Designing a minibinder for a bacterial protein tyrosine phosphatase

Target phosphatase sequence: MKSFLFVCLGNICRSPTAEAVFKFQAKQAGYDFKVSSAGTGAWHEGEPPDERSIKAGMKRGYDFQGQISRKISQKDFLEYDYILAMDKSNYQDLIMMCPEYLVPKISLFLNFSTGSRLDEVPDPYYGGKDGFNDVLDLIEQASEGLILSLN

Starting minibinder sequence: RLPTLEEFFEEYRKRFDRFLDSEIQEFKDLVDSGMMSPKSEEAFLERFERHVKDFMKDFEYRRERLLERLKQ

All structures and changes in binding described here were computed, not measured.

Once R to K at position 15, D to N at position 29 and R to H at position 47 were in the sequence, predicted affinity was higher, and this candidate became the best design so far. In the binder's first helix, K15 kept arginine's packing on target W43 and salt bridge with E47, and added hydrogen bonds to H44 and the W43 backbone. In the second helix, H47 still lay against target M96 and now hydrogen-bonded to D93. Position 29 only grazed target Q74 either way. The new hydrogen bonds may explain the gain, though no edit was tested alone.

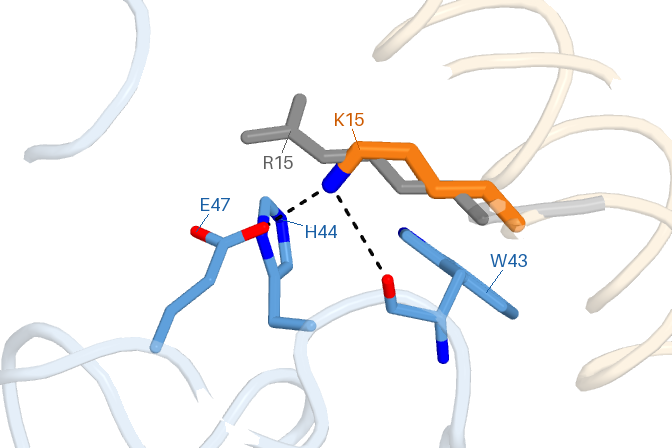
R to K at position 15 beside target W43, H44 and E47, with the old side chain gray, the new one orange and target residues blue. Each close-up shows one of several predicted models, with close polar atoms joined by dashes; a bond that most other predictions lack is treated as absent in the text.

As for R to E at position 50 with D to E at position 54, the binder was predicted to bind about as well as before, and neither edit was kept. E50 still hydrogen-bonded to target S89, but a salt bridge with D93 gave way to neighboring negative charges. E54 rested on target L9 and W43, as aspartate had. New contacts from binder D58 and R62 to target Y125 may have offset the repulsion.

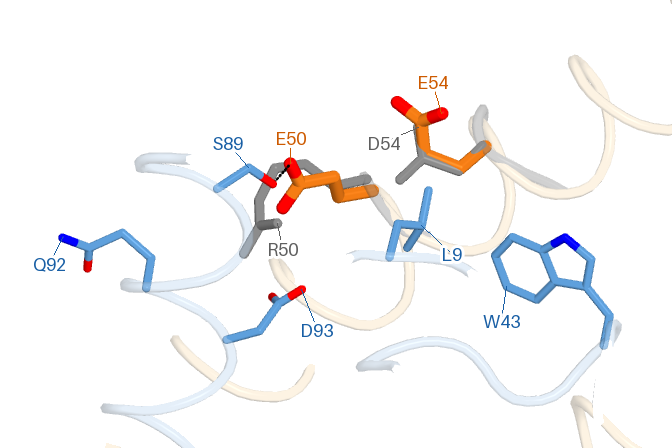
R to E at position 50 and D to E at position 54, with target L9, W43, S89, Q92 and D93.

The candidate with H to Y at position 51 and D to A at position 58, set against the best design so far, was a far weaker predicted binder. It could not be placed reliably on the target. Binder H51 had sat against target T40 and hydrogen-bonded to D93, while D58 had hydrogen-bonded to H44, Y125 and Y126. Tyrosine is bulkier than histidine and alanine has no polar side chain, so either edit could have been responsible.

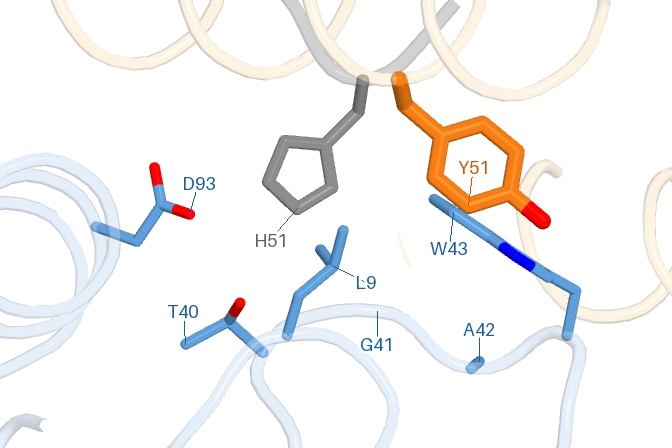
H to Y at position 51, laid onto the earlier design's pose, with target L9, T40, G41, A42, W43 and D93.

When F to Y at position 19, H to W at position 51 and F to I at position 55 were introduced, predicted binding was greatly weakened. Binder positions 19 and 55 still touched target W43. W51 spread across target L9, T40, G41 and W43 but lost the hydrogen bond to D93, suggesting that broader packing did not make up for a well-placed polar group.

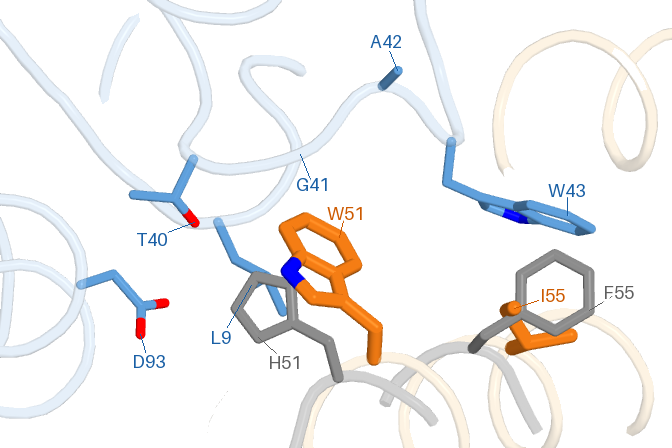
H to W at position 51 and F to I at position 55, with target L9, T40, G41, A42, W43 and D93.

Together, N to Q at position 29, F to D at position 44 and F to L at position 55 were predicted to be highly detrimental. No dependable bound structure emerged. Binder N29 had been marginal, but F44 had covered target M96 and F55 had met W43. A charged aspartate is a poor partner for methionine, and leucine lacks phenylalanine's flat face, so both were plausible causes.

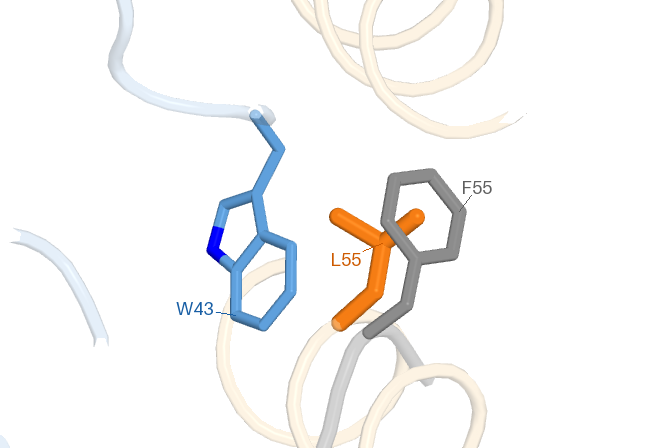
F to L at position 55 beside target W43.

Once H to D at position 51 and K to R at position 57 were in place, computed affinity was much lower. Binder R57 lay against target Y126 just as lysine had. D51, however, gave up histidine's packing and hydrogen bond and brought a negative charge near target D93, making it the likelier cause.

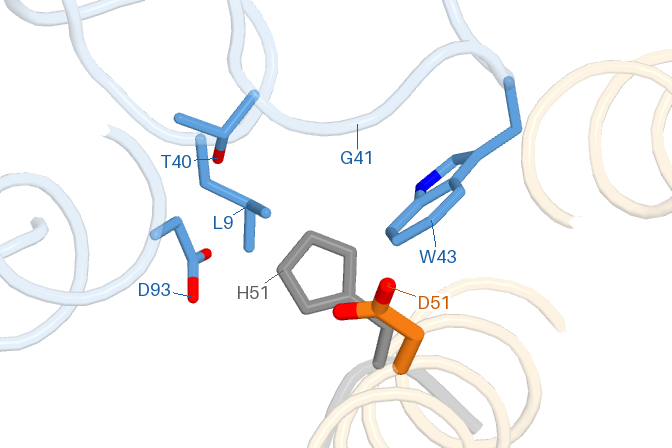
H to D at position 51, with target L9, T40, G41, W43 and D93.

As for D to E at position 54 with K to R at position 57, the binder ended up with better predicted binding and became the best design so far. E54 kept target L9 and W43 as partners, and R57 kept Y126. Nearby, binder D58 gained packing on target Y125, and Y61 gained a hydrogen bond to its backbone. The longer side chains may have seated this helix better. The result also pointed to D51, rather than R57, as the previous candidate's problem.

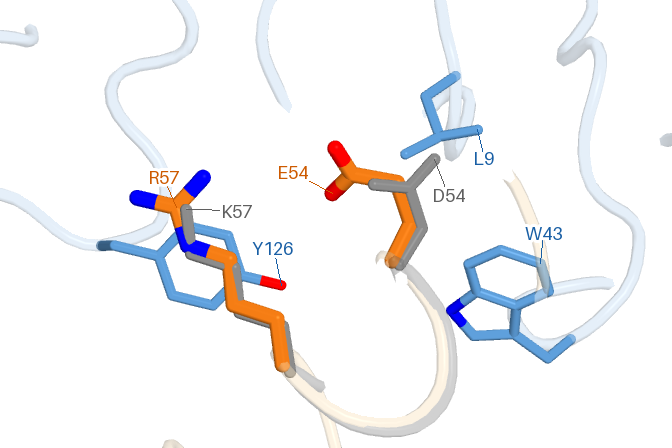
D to E at position 54 and K to R at position 57, with target L9, W43 and Y126.

The candidate carrying K to A at position 15 and R to K at position 50 was a much weaker binder in the prediction. Binder K50 preserved the links to target S89 and D93 and added a hydrogen bond to the S89 backbone. A15 still touched target W43 but could neither hydrogen-bond to its backbone nor pair with E47, which probably mattered more.

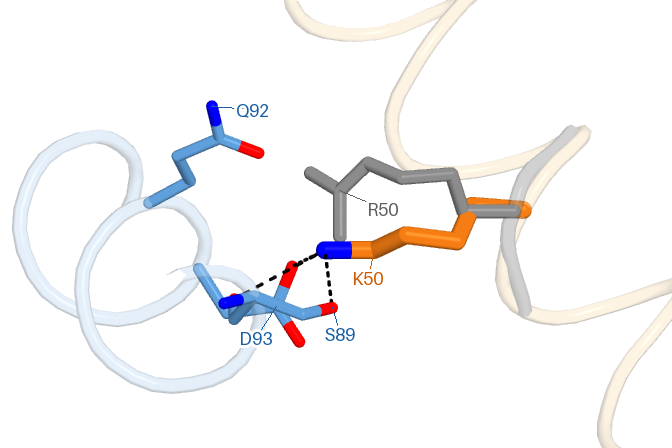
R to K at position 50, with target S89, Q92 and D93.

When E to K at position 26 and F to L at position 55 were introduced, modelled binding was sharply weakened. The binder's placement became uncertain. E26 had formed a salt bridge with target K71 and touched M97, so lysine there would probably face a like charge. Leucine again replaced a ring that had met target W43, leaving the cause ambiguous.

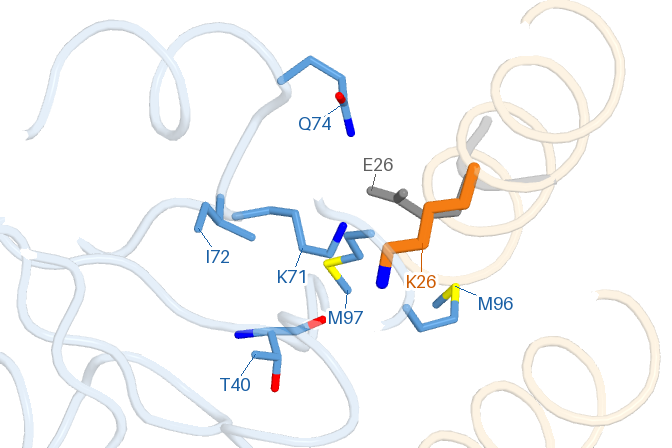
E to K at position 26, laid onto the earlier design's pose, with target T40, K71, I72, Q74, M96 and M97.

The combination of E to R at position 26, H to R at position 47 and H to S at position 51 was likely, by prediction, to be very harmful. It yielded no trustworthy complex. The edits put a positive charge where target K71 had been paired and removed both binder histidines that had hydrogen-bonded to D93. Serine was probably also too small to fill the space by target T40 and W43.

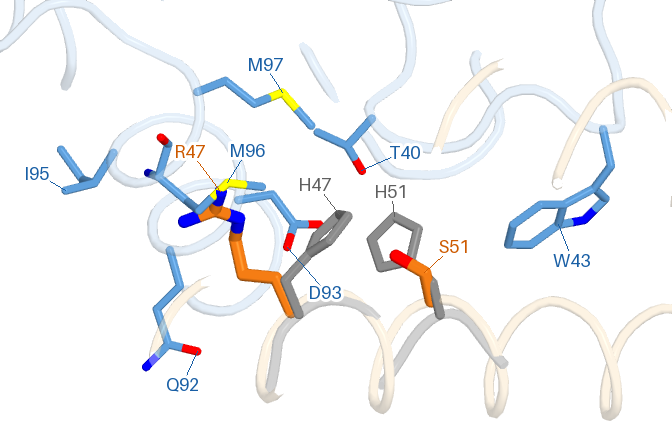
H to R at position 47 and H to S at position 51, laid onto the earlier design's pose, with target T40, W43, Q92, D93, M96 and M97.

Once H to F at position 51, R to Q at position 57 and R to I at position 62 were made, expected affinity was far lower. Again the binding arrangement was unresolved. Binder R57 had rested on target Y126, and R62 had only brushed Y125. Phenylalanine kept a ring at position 51 but could not hydrogen-bond to target D93, suggesting that a ring alone was insufficient.

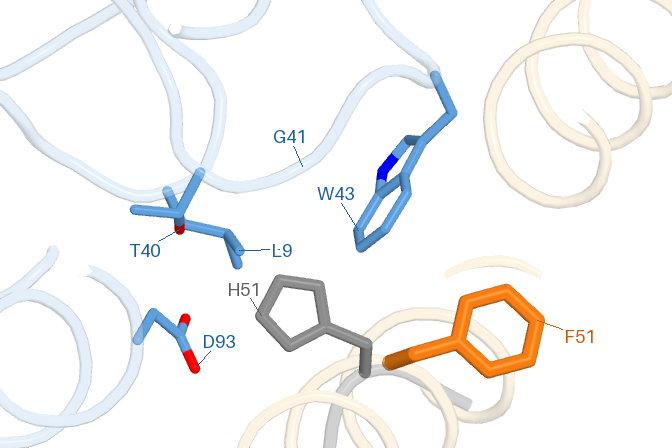
H to F at position 51, laid onto the earlier design's pose, with target L9, T40, G41, W43 and D93.

As for F to W at position 19 with R to E at position 57, the binder was modelled as binding much worse. W19 and E57 still met target W43 and Y126, respectively. However, binder R18 lost its hydrogen bond to the target's W43 backbone, and S22 lost its bond to K71. The larger ring may have nudged the first helix, though the charge reversal could also have contributed.

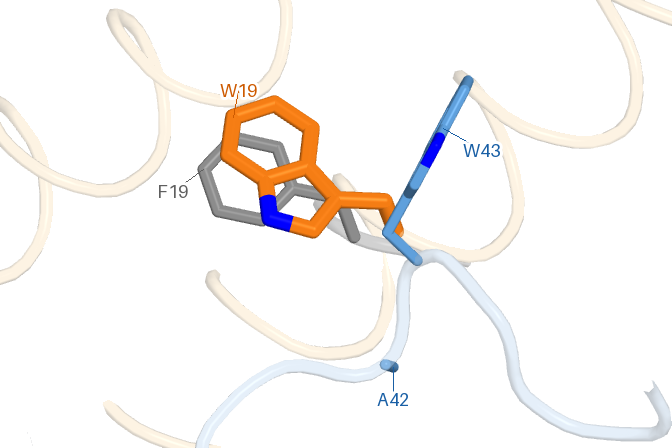
F to W at position 19, with target A42 and W43.

The candidate with E to S at position 26 and F to Y at position 44 was a weaker predicted binder than the best design so far. S26 hydrogen-bonded to target K71 but lost the salt bridge and the packing on M97. Y44 stayed on target M96. Less cover over the methionines, or an added hydroxyl near them, may have been the cost.

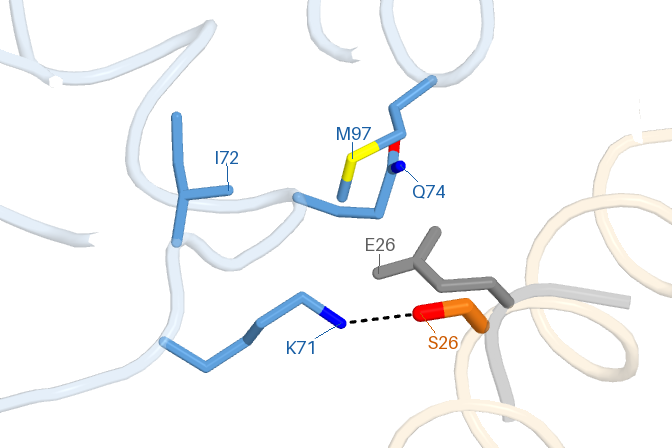
E to S at position 26, with target K71, I72, Q74 and M97.

When F to W at position 19 and R to Y at position 62 were introduced, predicted binding was severely weakened. W19 remained on target W43, and position 62 hardly reached Y125 before or after. Binder D58 and Y61 each lost a contact with target Y125. These changes explained little, but a second large loss with W19 cast suspicion on its bulk.

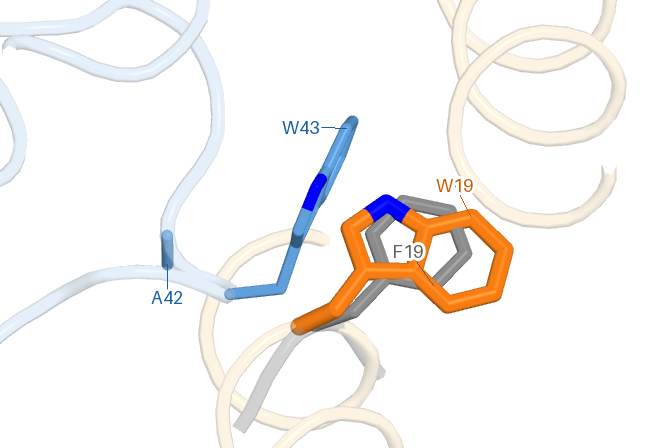
F to W at position 19 beside target A42 and W43.

The pairing of L to N at position 30 and H to Q at position 47 was computed to be strongly detrimental. Binder position 30 only skimmed target M96 in either form, and Q47 retained the hydrogen bond to D93 and the packing on M96. Binder H51 lost touch with target T40, and Y61 with the Y125 backbone, but the contacts did not clearly account for so large a drop.

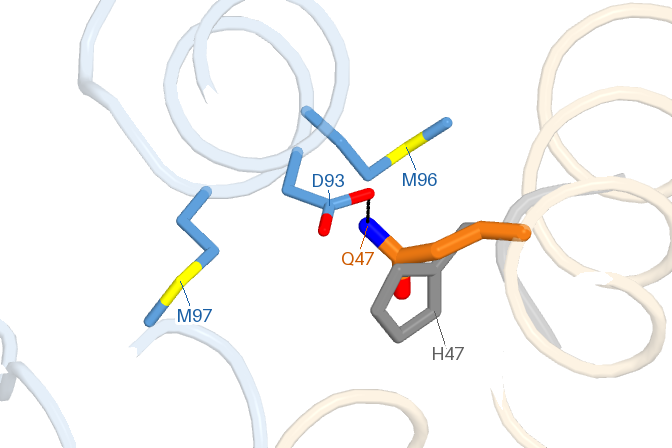
H to Q at position 47, with target D93, M96 and M97.

Once E to I at position 26 and R to L at position 63 were in the sequence, predicted affinity was higher, and both edits were kept. I26 gave up the salt bridge with target K71 and the contact with M97, and settled against M96. Binder S22 also lost its bond to target K71, while R62 gained one to Y125. Position 63 had no consistent target contact before or after. The salt bridge thus appeared dispensable when a nonpolar side chain met the methionine, although L63 could have helped indirectly.

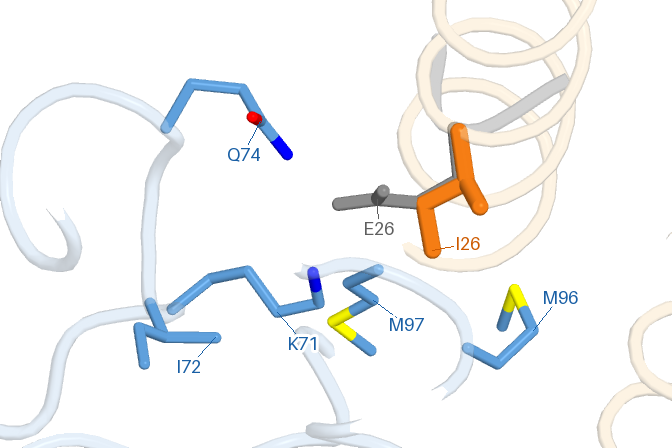
E to I at position 26, with target K71, I72, Q74, M96 and M97.

That candidate was the best overall, with a confidently modelled interface and far better predicted binding than the start. It carried the new residues K15, I26, N29, H47, E54, R57 and L63.

Final minibinder sequence: RLPTLEEFFEEYRKKFDRFLDSEIQIFKNLVDSGMMSPKSEEAFLEHFERHVKEFMRDFEYRLERLLERLKQ

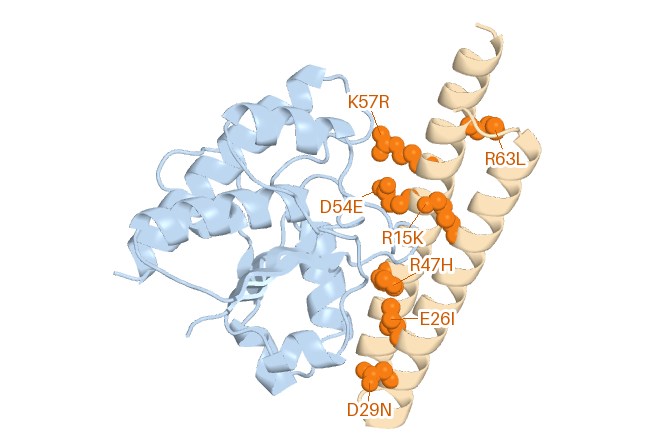
The whole final complex, with the target pale blue, the binder pale orange and side chains that differ from the start as orange spheres.

The predictions favored surrounding target W43 with binder F19, H51, E54 and F55, with K15 reaching its backbone and pairing with target E47. At target D93, they favored hydrogen-bonding histidines at binder positions 47 and 51, backed by a positive residue at 50, although a candidate with glutamate there broke even. Target M96 was best matched by nonpolar I26 and F44. Target Y125 and Y126 were served by binder R57 and Y61 for packing and D58 for hydrogen bonds.

The predictions disfavored every tested replacement of binder H51, larger rings at 19, aliphatic residues at 55, alanine at 15 or 58, positive charge at 26 and more polar residues at 44. Because edits always came in groups, these preferences were inferences, firmest where the same pattern recurred, as at position 51.